Designing a nanobody against a cupin domain

The starting design is a nanobody modelled against a cupin type-2 domain-containing protein from Eggerthellaceae. All structures and outcomes here are computed predictions, and none comes from an experiment.

Target: MPVYKNRETQRVEKVNGGEGFMIRDRLLSEEKIAEVGGKCTYISQITVEPASSLGIHKHEGECELYFVTSGKALYTENDVEYEVVPGDAMLCESGSTHGIKNASDTEPLTFVAVIMQDPE

Starting nanobody: QVQLQESGGGLVQAGGSLRLSCAASGNTSGLVRMGWYRQAPGKEREFVAAILVNGFATYADSVKGRFTISRDNAKNTVYLQMNSLKPEDTAVYYCASSHKEYWGQGTQVTVSS

The two are predicted to dock like this:
Amino acid sequence: MPVYKNRETQRVEKVNGGEGFMIRDRLLSEEKIAEVGGKCTYISQITVEPASSLGIHKHEGECELYFVTSGKALYTENDVEYEVVPGDAMLCESGSTHGIKNASDTEPLTFVAVIMQDPE
Amino acid sequence: QVQLQESGGGLVQAGGSLRLSCAASGNTSGLVRMGWYRQAPGKEREFVAAILVNGFATYADSVKGRFTISRDNAKNTVYLQMNSLKPEDTAVYYCASSHKEYWGQGTQVTVSS
């Protein structure tokens, strides 16, 4: 079926050493990514719960795009912090570190995350 | 869950070669990307190479042209062929799965001058 409805989600605590919880909604399963992803290795909708964060982590030989869909966040890349809102896109390139913190104590933050391997 | 087991490390003279292996077991159906990392004494762990299930590979600049990563999907095993080894390549080499969720215990590579 070409429309992926009612996907199973995973609630994960302290992602990358962050605080609280995120909900991972894989838009394509790991098996489907292996089948059709090409250089895309990950594509998910992420919900970061109120007062929660994804910790600082480094990408190596790959890059990660975030696209904010709802809420408000503090995005950190290479120790520089940015306020980001729905419609903002952030690309963490190979060699850089990044993390993202929900800026609200009451509302969820949502974004799409895509990971792509670098060219050879 | 996924378990990763490295092998093939050892002592070798500068200019020599070694081939590392990383065997994956457990739920391996989603292992889209496998990579090699290394950590020298007193240094941070650094990226060496990664390979996707479809065979696309990428390398750190310091090893391009000397190291070749490959994978046998039927055996769930990733290899690192290391040629023209230098003393600077001395490190513990680690295998890691996609997004660094699973790591092996490491295998020591020592390159003598």

Residues are numbered sequentially along each chain, not by an antibody scheme. The nanobody's CDR1 lies against a target helix around I33 and A34 and reaches across to E62. CDR2 spans the target's G38 and K39 and its tail, Q117 to E120. CDR3 meets target Y42, I115, K58 and E60, while framework residues Y37 and F47 rest against the target loop at E60 and G61. Each trial mutates the current lead, initially this design.

What does R33→H + N54→Y do? In CDR1, R33 forms a salt bridge with target E62, touches T41, and hydrogen-bonds to Q117 and the backbone of E60 and G61. In CDR2, N54 hydrogen-bonds to the backbone of target G38. The pair scores far below the current lead, and the model cannot place the nanobody reliably. Histidine lacks arginine's reach and dependable charge, and tyrosine is much bulkier than asparagine, so either could be responsible.

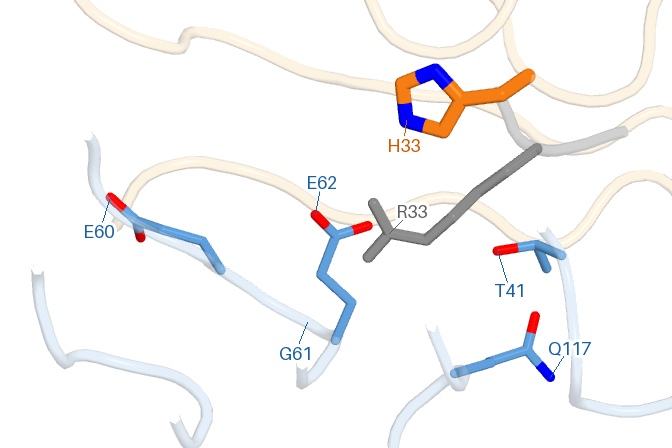
R33→H near target E60, G61, E62 and Q117, with the old side chain gray, the new one orange and target residues blue. Only one of the repeated predictions is pictured each time, with dashes for its possible hydrogen bonds; the text goes by what most predictions agree on, which may be fewer bonds.

How does T58→L fare? This CDR2 threonine sits against target G61 and Q117 and hydrogen-bonds to the backbone of P119. The mutation is predicted to destabilize the complex severely, leaving no dependable binding geometry. Leucine is larger and has no hydroxyl, which probably suits this polar site poorly.

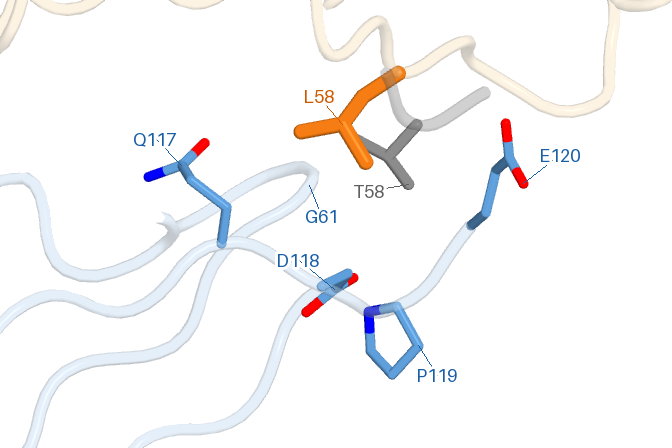
T58→L with target G61 and Q117 to E120.

What about S29→R in CDR1, where the serine hydrogen-bonds to target E31? The score is essentially unchanged, and the current lead stays. Despite the nearby acid, the arginine finds no lasting partner, which suggests that the original bond contributes little.

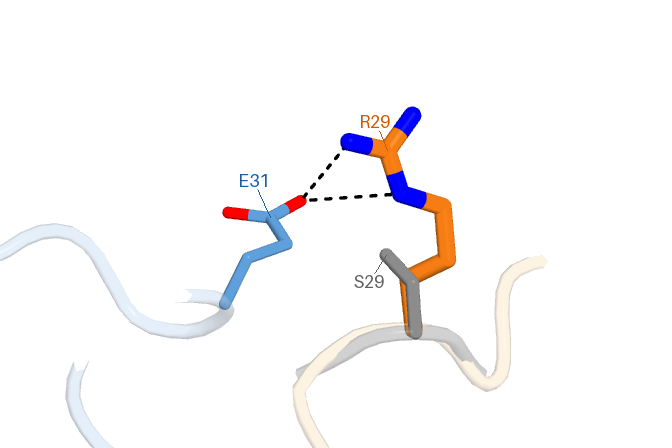
S29→R beside target E31.

What follows from H99→Y? This CDR3 histidine lies against target Y42 and I115. The result is a predicted loss. Tyrosine keeps those contacts and adds a hydrogen bond to the backbone of target T41, while the nanobody's S29 loses its bond to target E31. Since that bond seemed dispensable in the previous trial, the contacts do not readily explain the loss.

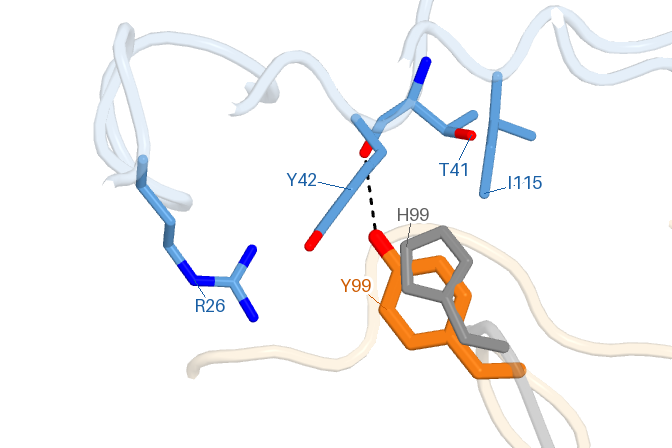
H99→Y among target R26, T41, Y42 and I115.

How does A57→S compare? The CDR2 alanine only grazes target Q117 and E120. The variant scores about level with the current lead and is not kept. Serine does hydrogen-bond to E120, but an exposed bond like this may do little more than replace one with water.

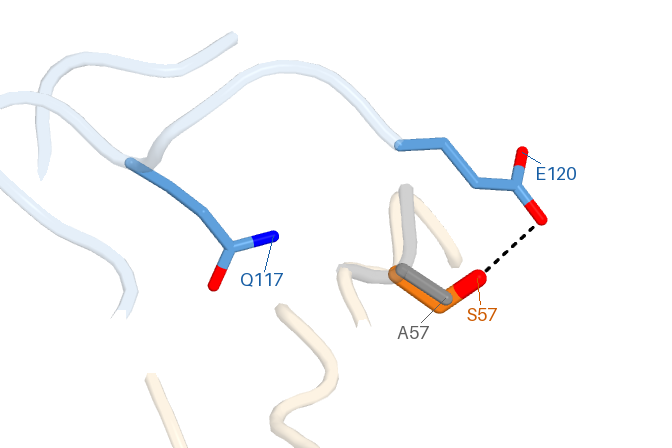
A57→S near target Q117 and E120.

What happens with T58→Y, at the threonine that meets target G61, Q117 and the P119 backbone? The predicted loss is large, and no trustworthy placement emerges. Tyrosine has a hydroxyl, but carries it at the end of a bulky ring, probably too far out to stand in for threonine's.

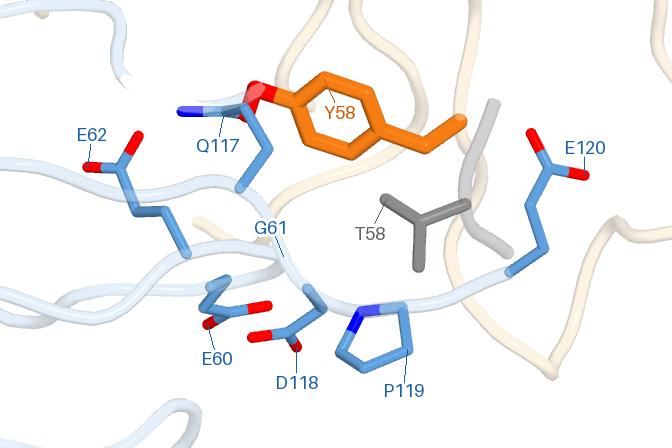
T58→Y with target E60 to E62 and Q117 to E120.

What is the effect of K100→G? This CDR3 lysine forms a salt bridge with target E60 and hydrogen-bonds to the backbone of target K58. The mutation is predicted to destabilize the complex. Glycine makes no persistent contact, and the nanobody's neighbouring H99 leaves target Y42 for hydrogen bonds with T41 and E62. These apparently cannot make up for the missing charge pair, and glycine may also loosen the loop.

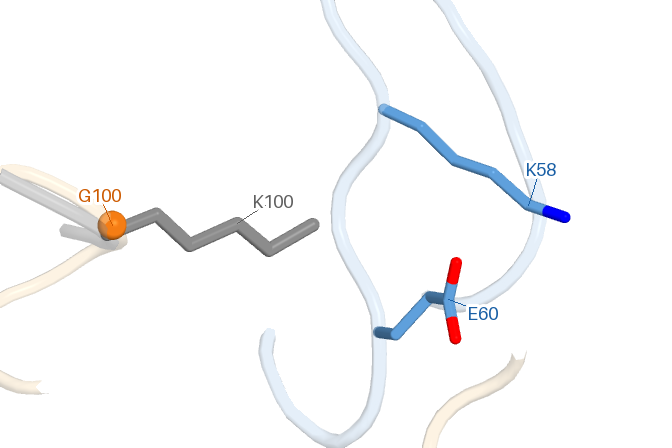
K100→G beside target K58 and E60.

Where does V32→I + A57→R leave the design? V32 in CDR1 nestles against target I33, A34 and T41, while A57 just brushes the target's tail. Together they give a predicted gain, and this variant becomes the current lead. Isoleucine keeps valine's partners, arginine forms a salt bridge with target E120, and the nanobody's S29 loses its bond to target E31. The new charge pair or a fuller fit against the helix could explain the gain, and this trial cannot separate them.

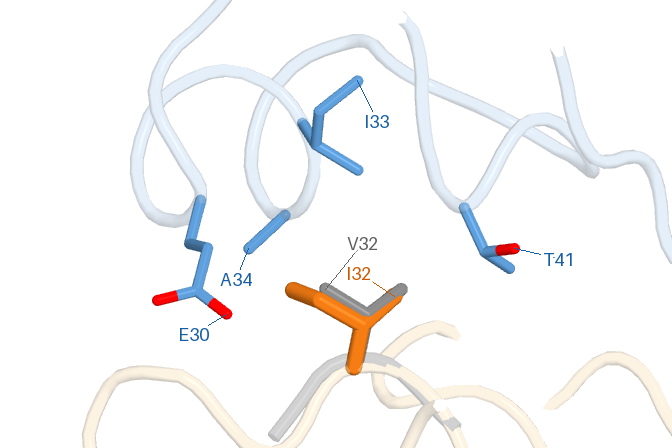
V32→I against target E30, I33, A34 and T41.

What does Y59→F bring? This CDR2 tyrosine leans against target E120. The variant scores above the current lead and replaces it. Phenylalanine keeps the contact, and the nanobody's R57 now lies against E120 as well as pairing with its charge. The ring seems sufficient, and removing the hydroxyl may let these side chains settle closer together.

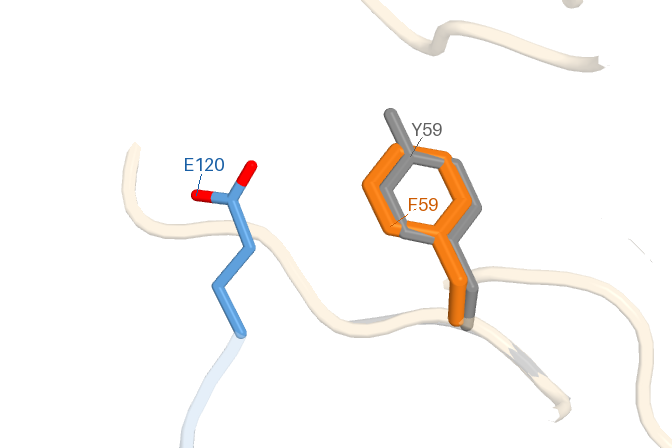
Y59→F beside target E120.

And T58→F? In the current lead, the threonine touches target G61, Q117 and D118 and still bonds to the P119 backbone. The variant falls far below that lead, with no reliable docked arrangement. As with leucine and tyrosine, the likely trouble is extra bulk and the loss of a well-placed hydroxyl.

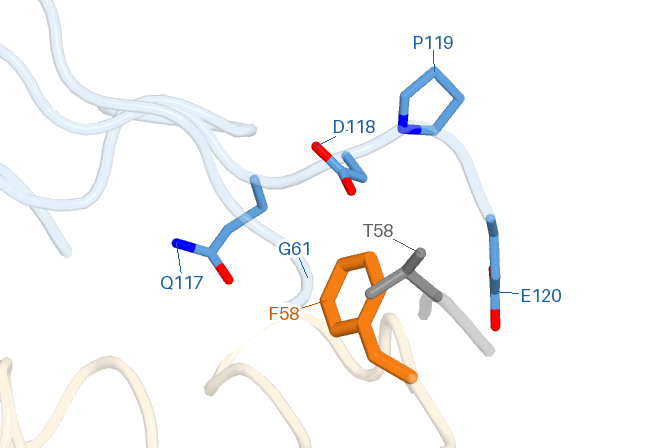
T58→F with target G61 and Q117 to E120.

What comes of F56→N + T58→I? In CDR2, F56 covers target G38 and K39 and bonds through its backbone to Q117, while T58 sits between target G61 and the tail. The pair is predicted to destabilize the complex strongly. The nanobody moves, leaving N56 only skimming target E120 and I58 touching just G61. Its R33 loses contacts with target G61 and E62, and its Y37 leaves target E60. New salt bridges from nanobody E101 to target R24 and R26, and a bond from H99 to the target's T41 backbone, do not compensate. Earlier trials make T58→I a suspect, but neither mutation is isolated.

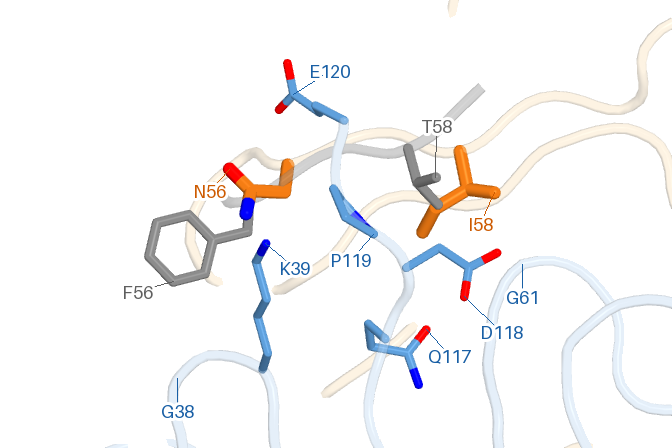
F56→N + T58→I with target G38, K39, G61 and Q117 to E120.

How does the complex respond to L52→Q? This CDR2 leucine lies among target K39, T41 and Q117. A large predicted loss follows, and the model finds no convincing fit. Although those neighbours are polar, their side chains contain carbon segments that probably pack better against leucine than against an amide.

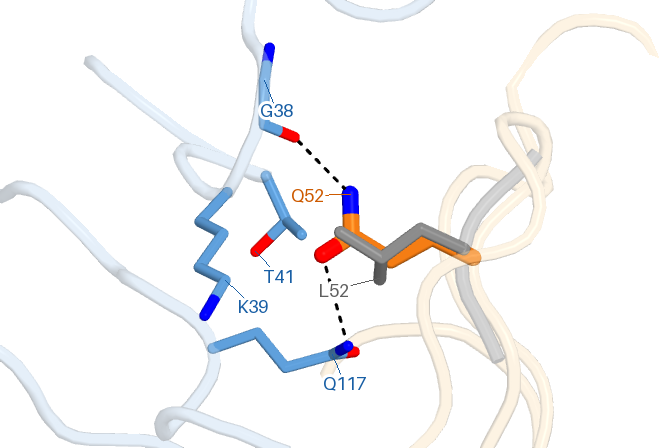
L52→Q among target G38, K39, T41 and Q117.

What about F56→D, at the ring that rests on target G38 and K39? It is predicted to stabilize the complex and is carried into the current lead. Aspartate gives up G38 but stays against K39, now with a salt bridge. It also keeps the backbone bond to target Q117 and adds a side-chain hydrogen bond there. Matching the lysine's charge appears more useful than covering it with a ring.

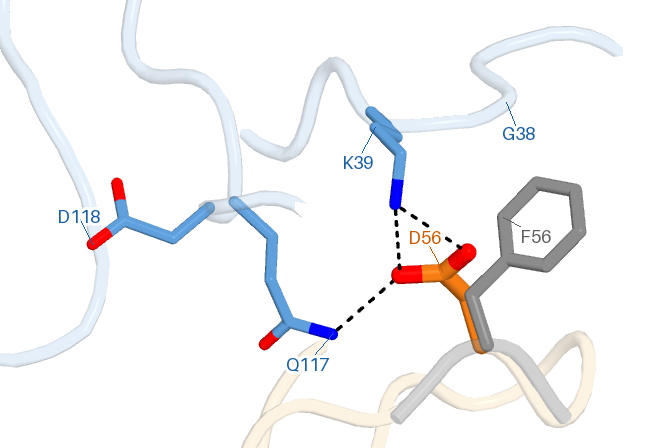
F56→D near target G38, K39, Q117 and D118.

What does L52→S do to the spot between target K39, T41 and Q117? It scores far below the current lead. Serine makes only glancing contact with Q117. Elsewhere, the nanobody's Y37 leaves target E60, D56 loses its side-chain bond to target Q117, and T58 loses its bond to target P119. Taken with the glutamine result, this suggests that leucine's nonpolar bulk seats the surrounding interface.

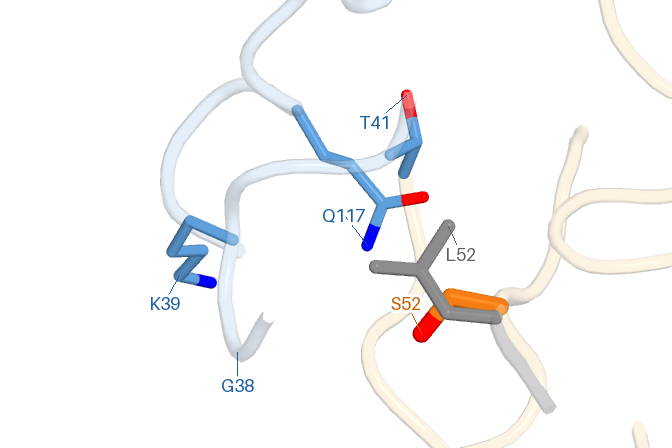
L52→S among target G38, K39, T41 and Q117.

How does G30→D + R33→H turn out? In CDR1, G30 lightly touches target E30, while R33 bonds with target E60, G61, E62 and Q117. The predicted loss is large, and the nanobody's position becomes uncertain. R33→H is common to this trial and the first, which points toward the lost arginine without isolating it. Aspartate could also be repelled by target E30.

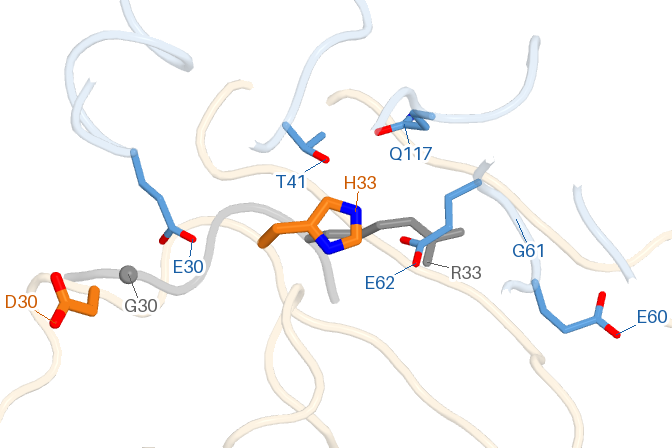
G30→D + R33→H with target E30, T41, E60 to E62 and Q117.

What is the result of R57→N, where the arginine lies along target E120 and forms a salt bridge with it? The variant scores below the current lead. Asparagine only brushes the target's tail, and the nanobody's F59 loses contact with E120 too. Since serine offered no gain here either, a long, positive side chain seems to suit this position better than a short, neutral one.

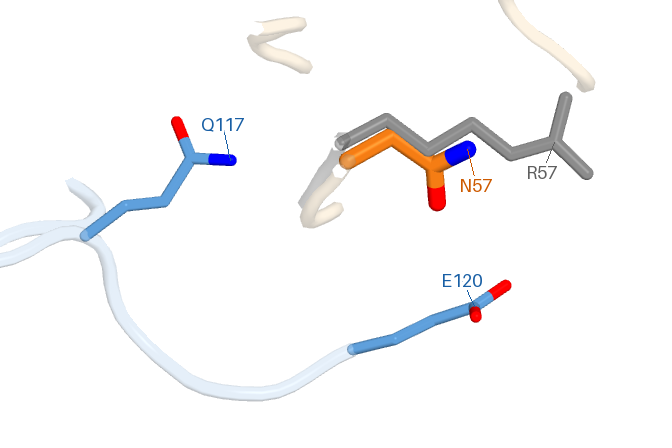
R57→N near target Q117 and E120.

The best design overall carries V32→I + F56→D + A57→R + Y59→F. It scores far above the starting design, and its interface is predicted with confidence.

Final nanobody: QVQLQESGGGLVQAGGSLRLSCAASGNTSGLIRMGWYRQAPGKEREFVAAILVNGDRTFADSVKGRFTISRDNAKNTVYLQMNSLKPEDTAVYYCASSHKEYWGQGTQVTVSS

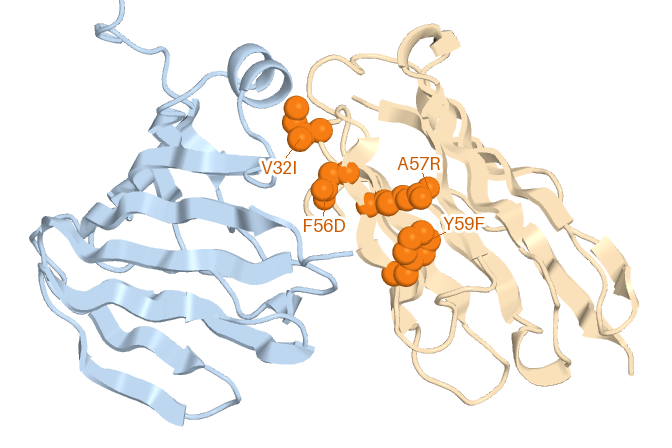
The final complex, with the target pale blue, the nanobody pale orange and side chains that differ from the start as orange spheres.

For this target, the predictions favor a CDR2 with nonpolar leucine at 52, against target K39, T41 and Q117, and compact threonine at 58, bonded to the target's P119 backbone. Around these they favor complementary charges: nanobody D56 for target K39, R57 for E120, K100 for E60 and, on less direct evidence, R33 for E62. Phenylalanine is preferred to tyrosine at nanobody position 59, and histidine to tyrosine at 99. Isoleucine at 32 fits the target helix, though its own contribution is unresolved.

The predictions argue against larger side chains at nanobody position 58, polar ones at 52, and removing the positive charges that face the target's glutamates. An added hydrogen bond alone, as at 57 or 99, does not ensure a predicted gain.